User: The target is a bacterial GrpB family protein.

Target sequence: MKSSIYEFTREDWNTLYPIHLEDHNPAWKTIFEKEKKLILSNIDSKYLQKIEHFGSSSISGIKSKPYIDIFIIIPSEYLFDIALIKDFENLGYFHFEVPAREDIEAYSSFAKGYRADGKKEQIFHIHMCPSSNTMCEQLGFRDYLIANPKKAEAYEKLKIELANKFKNDRGAYVLGKTEFNKKIIKLWKASKSN

Starting nanobody (both chains numbered sequentially): QVQLVESGGGLVQAGDSLRLSCAASGLTFSDYDMGWFRQAPGREREFVASITWTGVTQYGTDSVKGRFAISRDNAKNTMYLQMNSLKPEDTAVYYCAASLNAEYPFPYEYWGQGTQVTVSS

Predicted structure:
């Protein structure tokens, strides 16, 4: 048994946290709301401009990994603020800085629920950035799929195909979704300008 | 002890090519997803390219995708970045990085010291 997830081998990751898609679980909304309440009770409101459930688990009617993705918008002066990071670490989150890409500035990522002992715990992921970061367009991705069930179904089919094709390559699974994400965001932007 | 050592940087003219290498030791290289990042003075570190342990590639921008090619040689424990048609805006310190789990949100666990690439106009 490993004492830290940082001791995991490739095989440990594939065994303990395989790519696994489940039917939509209505309880995921309740689980998100409980975590949101915990965050609001323990984190100074000066940091928290917006807290939203996003990602596939926020879209009813499609399969997803059983993870709760949370988007947090913060004032720009607090991005990578040490005290804010410590406050989330006190809630059991690990913090990661995600480097910039061409059109996406660097942002904070957090993860909670990964266990080295193999026991199952609810997994939460946080994306945290200022409202000016183009990563916020992932909320538009969510909204467009909610409003367009046939597009959500196409996304589900893509994820199922990717999970089968890349069950031992988590990076390849994530990369396989990129073009679909870009297409939906483009459609979402076009719908706003009309 | 894990070490990632970049090489192949230097001073070149616009339009030239360079090939960067990242030699890895102290890890089972074939198990790792690998990436290239760069940082210009006064700017944030940015993603350039990645290659998964199974060989699936990604590039950070369309400009890079058309000019740069990432590859790996597991027998030599080495990752490469072939950089063609270099532009002054490619001037940066280039870093290689390695991760067993490059799926967001997990960080790259290991980083090299960097190699300078300078492209004069």
């Amino acid at each position: 048994m490993k004492s830290s997830i940082y001791e995991f081998t490739r095989e440990d990751w594939n065994t303990l946290y395989p790519i696994h898609l489940e039917d939509h679980n209505p309880a995921w909304k309740t689980i998100f709301e409980k975590e949101k309440k915990l965050i609001l009770s323990n984190i100074d409101s000066k940091y928290l401009q917006k807290i939203e459930h996003f990602g596939s688990s926020s879209i009813s009617g499609i399969k997803s990994k059983p993870y709760i993705d949370i988007f947090i918008i913060i004032p720009s002066e607090y991005l990578f603020d040490i005290a804010l990071i410590k406050d989330f670490e006190n809630l059991g989150y690990f913090h990661f800085e995600v480097p910039a890409r061409e059109d996406i500035e660097a942002y904070s990522s957090f993860a909670k629920g990964y266990r080295a002992d193999g026991k199952k715990e609810q997994i939460f992921h946080i994306h945290m950035c200022p409202s000016s970061n183009t990563m916020c367009e992932q909320l538009g991705f969510r909204d467009y799929l909610i409003a367009n069930p046939k597009k959500a179904e196409a996304y589900e089919k893509l994820k199922i195909e990717l999970a089968n094709k890349f069950k031992n390559d988590r990076g390849a699974y994530v990369l396989g979704k990129t073009e679909f994400n870009k297409k939906i965001i483009k459609l979402w932007k076009a719908s706003k300008s009309n | 002890q894990v070490q990632l050592v970049e090489s192949g940087g230097g001073l070149v003219q616009a339009g030239d090519s360079l090939r960067l290498s990242c030699a890895a030791s102290g890890l089972t290289f074939s198990d790792y997803d690998m990436g290239w990042f760069r940082q210009a003075p006064g700017r944030e570190r940015e993603f350039v390219a990645s290659i998964t342990w199974t060989g699936v590639t990604q590039y950070g921008t369309d400009s890079v995708k058309g000019r740069f090619a990432i590859s790996r040689d597991n027998a030599k424990n080495t990752m490469y970045l072939q950089m063609n048609s270099l532009k002054p805006e490619d001037t940066a310190v280039y870093y290689c990085a390695a991760s067993l789990n490059a799926e967001y949100p997990f960080p790259y666990e290991y980083w090299g010291q960097g190699t300078q690439v300078t492209v004069s106009s």

Reply: All structures and binding outcomes here come from computational prediction, and none is an experimental measurement.

User: What do Tyr104→Trp and Phe106→Met do in the binder's CDR3?

Reply: Together they are predicted to stabilize the complex, giving the current lead. Tyr104 packs against the target's Tyr107 and hydrogen-bonds to His127, whereas Trp104 rests on His125. Met106 keeps phenylalanine's contact with the target's Phe96 but trades Trp13 and Tyr114 for Tyr6. Flexible methionine may fit this aromatic surface more easily, though neither mutation is isolated here.

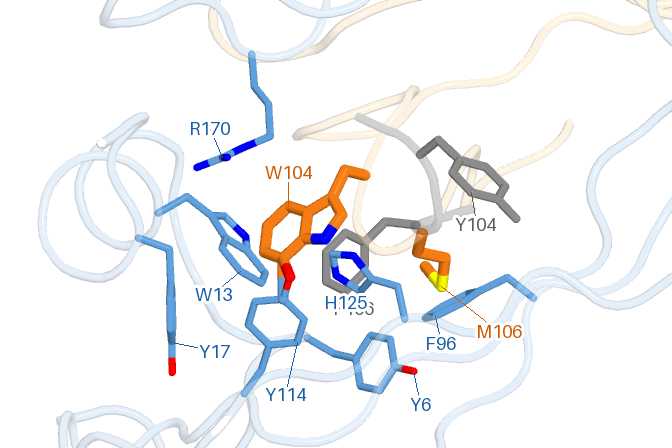
Tyr104→Trp and Phe106→Met near the target's Tyr6, Phe96 and His125, with old side chains gray, new ones orange and target residues blue. Each close-up shows one of several predicted models, with close polar atoms joined by dashes; the text follows the consensus of the predictions, so the two can differ.

User: What about Thr54→Leu in CDR2, with Leu100→Ser and Trp104→Phe in CDR3?

Reply: This trial is predicted to be severely damaging, and no reliable binding arrangement emerges. In the current lead, Thr54 hydrogen-bonds to the target's Asp169, and Leu100 lies against its Thr9, Arg10 and Trp13. Losing a hydroxyl and shrinking two hydrophobic side chains could all contribute.

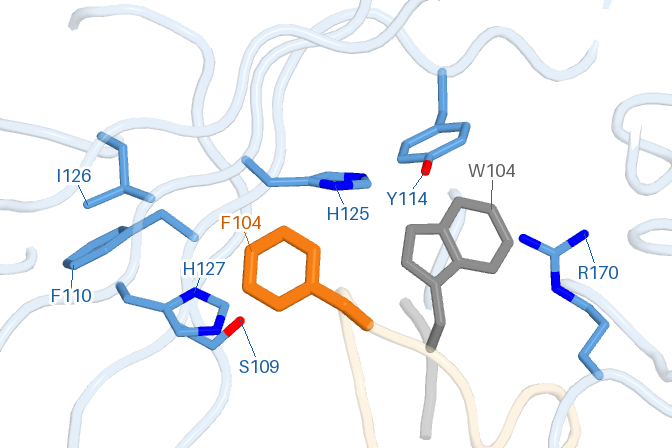
Trp104→Phe near the target's Tyr114, His125 and His127.

User: And Asp33→Asn in CDR1 with Thr54→Asn?

Reply: The pair is predicted to destabilize the complex greatly, leaving its geometry uncertain. Asp33 forms a salt bridge with the target's Arg10, which neutral asparagine cannot replace. That loss may outweigh any relief of repulsion from the target's nearby Asp169, although Thr54's bond to Asp169 is also at stake.

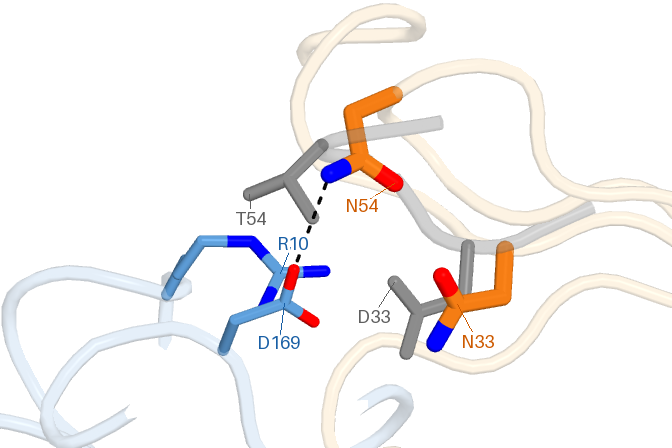
Asp33→Asn and Thr54→Asn with the target's Arg10 and Asp169.

User: How do Thr57→Ile in CDR2 and Asn101→Trp and Glu109→Asp in CDR3 fare?

Reply: They are predicted to be beneficial, and all three enter the current lead. Asn101 lies against the target's Arg170, while Trp101 reaches Ile5, Trp13, Phe94 and Tyr114, a hydrophobic cluster suited to a large ring. The binder's Ala102 takes up contact with Arg170. Positions 57 and 109 make little or no contact before or after, so tryptophan is the likeliest contributor, though it is not tested alone.

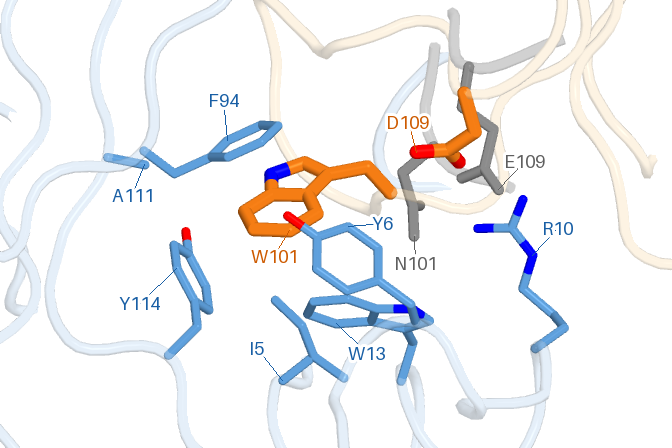
Asn101→Trp and Glu109→Asp near the target's Ile5, Tyr6, Trp13, Phe94 and Tyr114.

User: What happens with Met106→Phe?

Reply: Restoring phenylalanine is predicted to be deleterious, so methionine stays. Met106 now only grazes the target's Phe96, and Phe106 finds no consistent partner. Such sparse contacts explain little, but a rigid ring may be harder to accommodate with Trp101 in the loop.

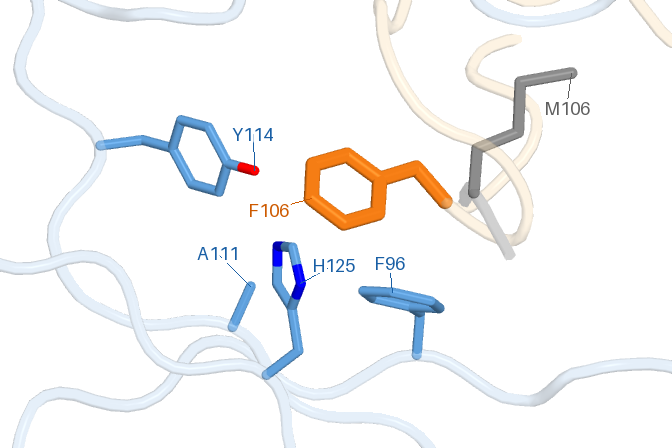
Met106→Phe near the target's Phe96, Tyr114 and His125.

User: What about Thr54→Glu with Pro105→Ala in CDR3?

Reply: Strong destabilization is predicted. Glu54 still touches the target's Asp169 but loses threonine's hydrogen bond and brings a like charge. Pro105 sits against the target's Phe96, Val98 and His127, whereas alanine only skims that strand surface and probably leaves the loop less constrained. Either mutation could be responsible.

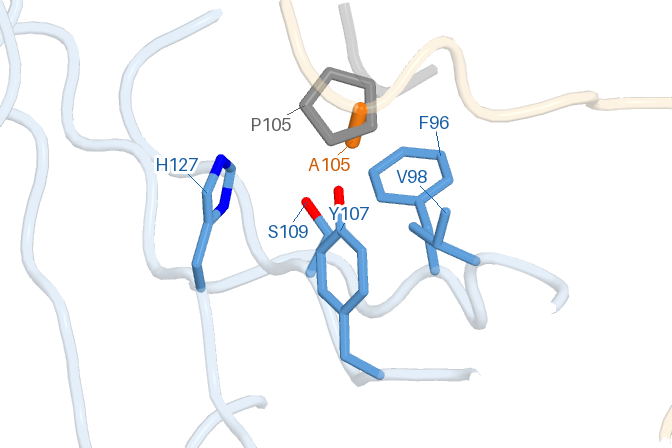
Pro105→Ala near the target's Phe96, Val98 and His127.

User: How does Asp31→Gln in CDR1 fare?

Reply: It is predicted to be highly damaging. Asp31 packs against the target's Arg10 and hydrogen-bonds both to that residue's backbone and through its own. Gln31 retains only the bond from its own backbone. Binder framework residues 44 to 46 also lose contacts with the target's Ala100 and Ala106, suggesting that the short aspartate helps position the whole nanobody.

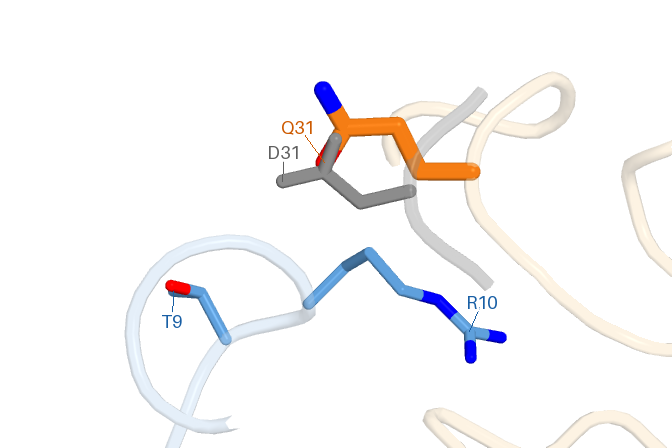
Asp31→Gln beside the target's Thr9 and Arg10.

User: And Trp53→Tyr in CDR2 with Trp101→Met?

Reply: These are predicted to be strongly deleterious. Tyr53 preserves the contact with the target's Arg10 and the hydrogen bond to Asn168's backbone, while its packing shifts from Asn168 to Asp169. Met101 keeps the target's Trp13 but gives up Ile5, Phe94 and Tyr114. Poorer filling of that cluster is a plausible cause, though the effects cannot be separated.

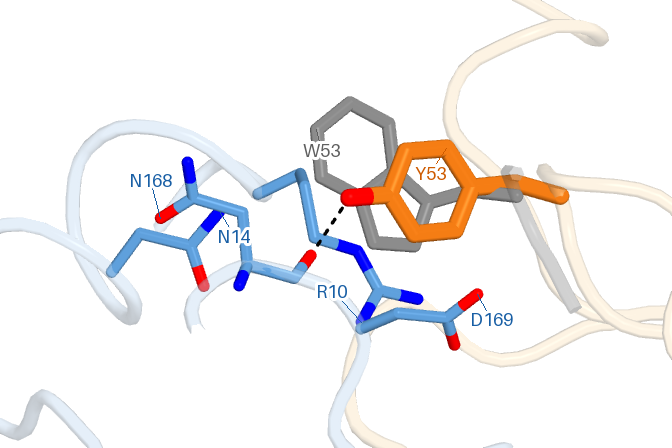
Trp53→Tyr near the target's Arg10, Asn168 and Asp169.

User: What do Trp53→Ser and, in CDR3, Glu103→Asn do?

Reply: They are predicted to destabilize the complex severely, with no dependable structure to inspect. Serine is probably too small to span the target's Arg10 and Asn168 as Trp53 does. Glu103 forms salt bridges with the target's Lys65 and Arg170, and shorter, uncharged asparagine cannot reproduce them.

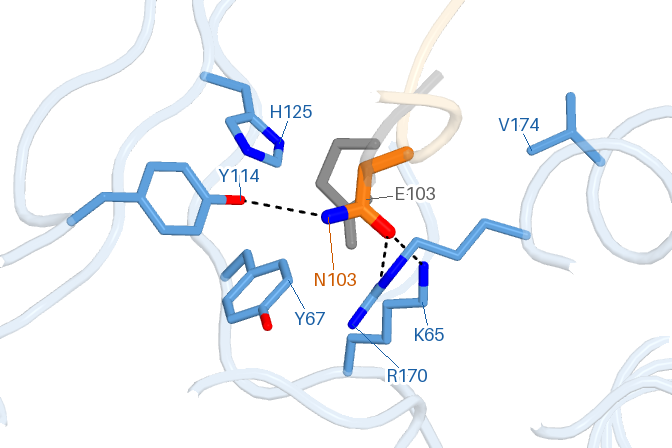
Glu103→Asn among the target's Lys65, Tyr67, Tyr114, His125 and Arg170.

User: What about Asp33→Thr?

Reply: This mutation alone is predicted to be very damaging, and the binder cannot be placed with confidence. Threonine lacks the charge for a salt bridge with the target's Arg10. As with the earlier asparagine, the result suggests that this pairing is worth having despite the nearby Asp169.

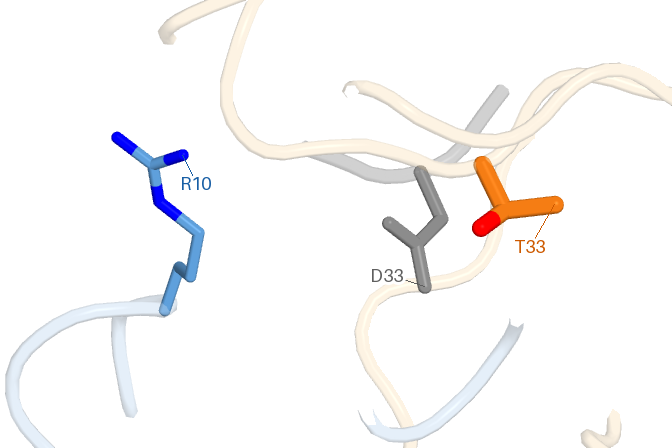
Asp33→Thr beside the target's Arg10.

User: How do Ala102→Gly, Glu103→Tyr and Trp104→Phe fare in CDR3?

Reply: The combination is predicted to be highly deleterious. Gly102 loses alanine's packing against the target's Trp13 and Arg170, along with the backbone hydrogen bond to Arg170. Tyr103 gives up glutamate's salt bridges and rests on the target's Val174, which Phe104 no longer holds as Trp104 does. The loop appears to lose its anchoring, with no single mutation identifiable as the cause.

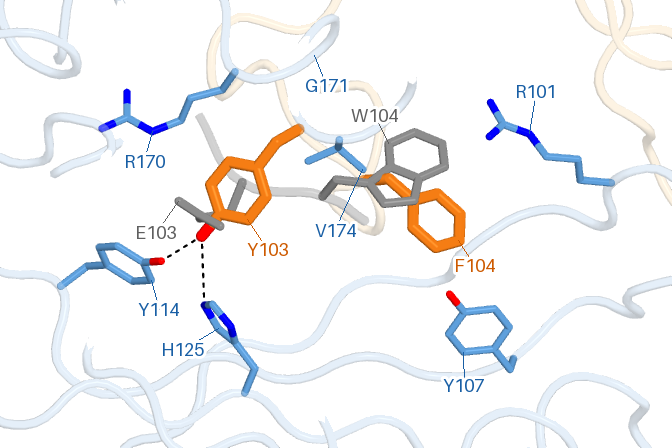
Glu103→Tyr and Trp104→Phe near the target's His125, Arg170 and Val174.

User: And Asp31→Glu with Tyr32→Arg in CDR1?

Reply: A large destabilization is predicted. Glu31 keeps aspartate's contacts with the target's Arg10, and position 32 only brushes Arg10 before and after. However, the binder's Leu100 loses its packing against Thr9 and Arg10. The added positive charge or the longer acid may disturb the fit there.

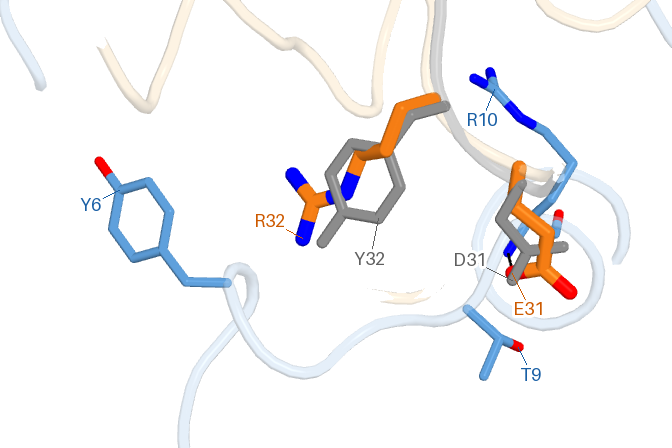
Asp31→Glu and Tyr32→Arg near the target's Tyr6, Thr9 and Arg10.

User: What does Tyr32→Lys do?

Reply: It is predicted to be severely damaging, and no credible docking results. Tyr32's faint contact with the target's Arg10 does not account for this. Lysine, like arginine, might repel Arg10, or the tyrosine ring might support the binder's own loops.

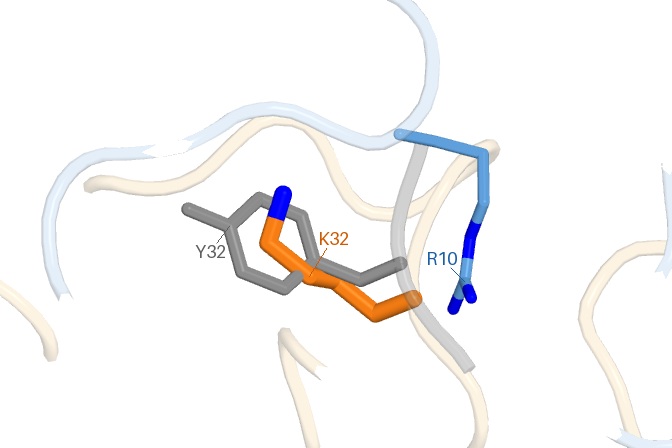
Tyr32→Lys beside the target's Arg10.

User: What about Asp31→Ala with Pro107→Glu in CDR3?

Reply: These are predicted to destabilize the complex greatly, leaving the binding mode unresolved. Alanine has no side-chain group to hydrogen-bond with the target's Arg10. Pro107 rests on the target's Phe96, a nonpolar partner that probably suits glutamate poorly.

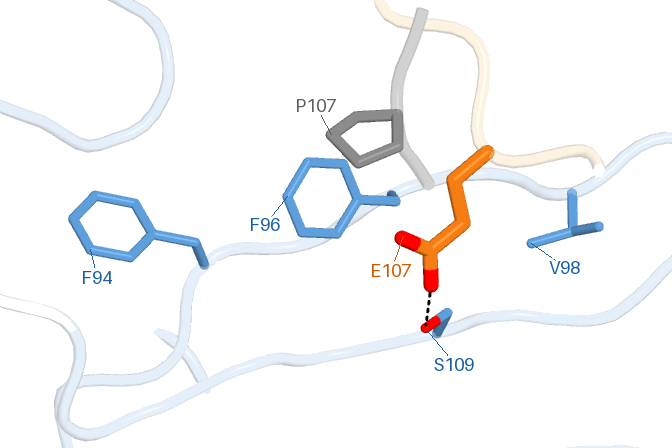
Pro107→Glu near the target's Phe94, Phe96 and Val98.

User: How do Glu103→Arg and Pro107→Tyr fare?

Reply: The pair is predicted to be deleterious. Tyr107 keeps proline's contact with the target's Phe96, but Arg103 loses glutamate's salt bridges to Lys65 and Arg170 and makes only glancing contacts. Binder residues 44 to 46 also lose their hold on the target's Ala100 and Ala106. Charge reversal at a basic site is the likelier cause, though it is not isolated.

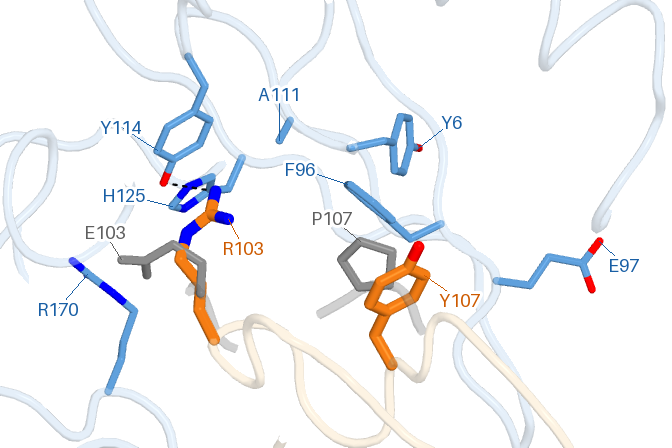
Glu103→Arg and Pro107→Tyr near the target's Phe96, His125 and Arg170.

User: And Gln58→Gly in CDR2?

Reply: It is predicted to be advantageous and joins the current lead. Gln58 hydrogen-bonds to the target's Arg101 and packs against Leu175, whereas glycine only grazes Leu175. The binder's Ala102 also loses its packing against Arg170. These losses do not explain the gain, which might reflect less crowding or more backbone freedom.

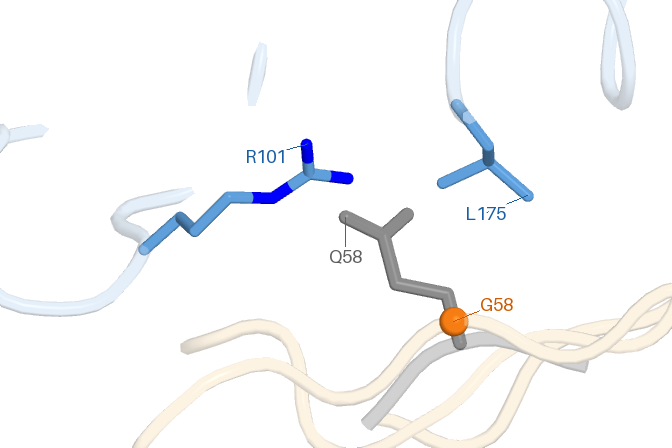
Gln58→Gly near the target's Arg101 and Leu175.

User: Which design is best overall, and what does this target want?

Reply: The best design carries Thr57→Ile, Gln58→Gly, Asn101→Trp, Tyr104→Trp, Phe106→Met and Glu109→Asp. It is predicted to form a far more stable complex than the starting nanobody, with a confidently modelled interface.

Its sequence: QVQLVESGGGLVQAGDSLRLSCAASGLTFSDYDMGWFRQAPGREREFVASITWTGVIGYGTDSVKGRFAISRDNAKNTMYLQMNSLKPEDTAVYYCAASLWAEWPMPYDYWGQGTQVTVSS

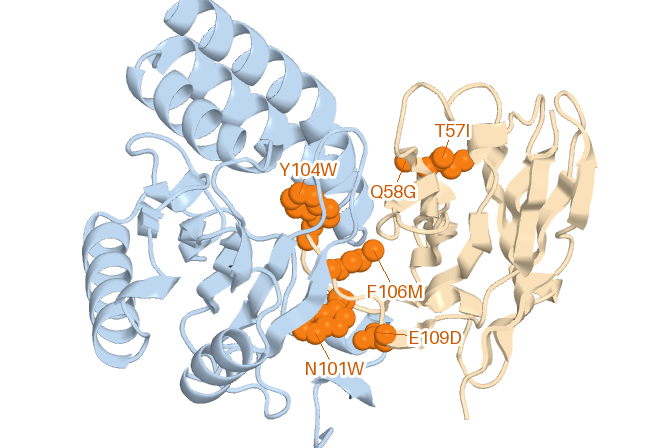
The whole final complex, with the target pale blue, the binder pale orange and side chains that differ from the start as orange spheres.

The predictions favor acidic binder residues facing the target's basic ones: Asp31 and Asp33 at Arg10, and Glu103 at Lys65 and Arg170. In CDR2, they favor a small hydroxyl side chain, Thr54, at the target's Asp169, and a broad ring, Trp53, across Arg10 and Asn168. The binder's framework adds backbone hydrogen bonds from Arg45 and Phe47 to the target's Ala100.

In CDR3, the favored designs offer hydrophobic packing: Leu100 against the target's Thr9, Arg10 and Trp13, Trp101 in the cluster around Trp13 and Phe94, Trp104 on Val174, and Pro105 and Pro107 on Phe96.

Single mutations support keeping the binder's Asp31, Tyr32 and Asp33, and choosing methionine over phenylalanine at 106 and glycine over glutamine at 58. The other preferences rest on combined mutations or modelled contacts and are less certain. The predictions argue against neutralizing or reversing the anchoring acids, placing positive charge at 32 or negative charge at 54, and shrinking the tryptophans.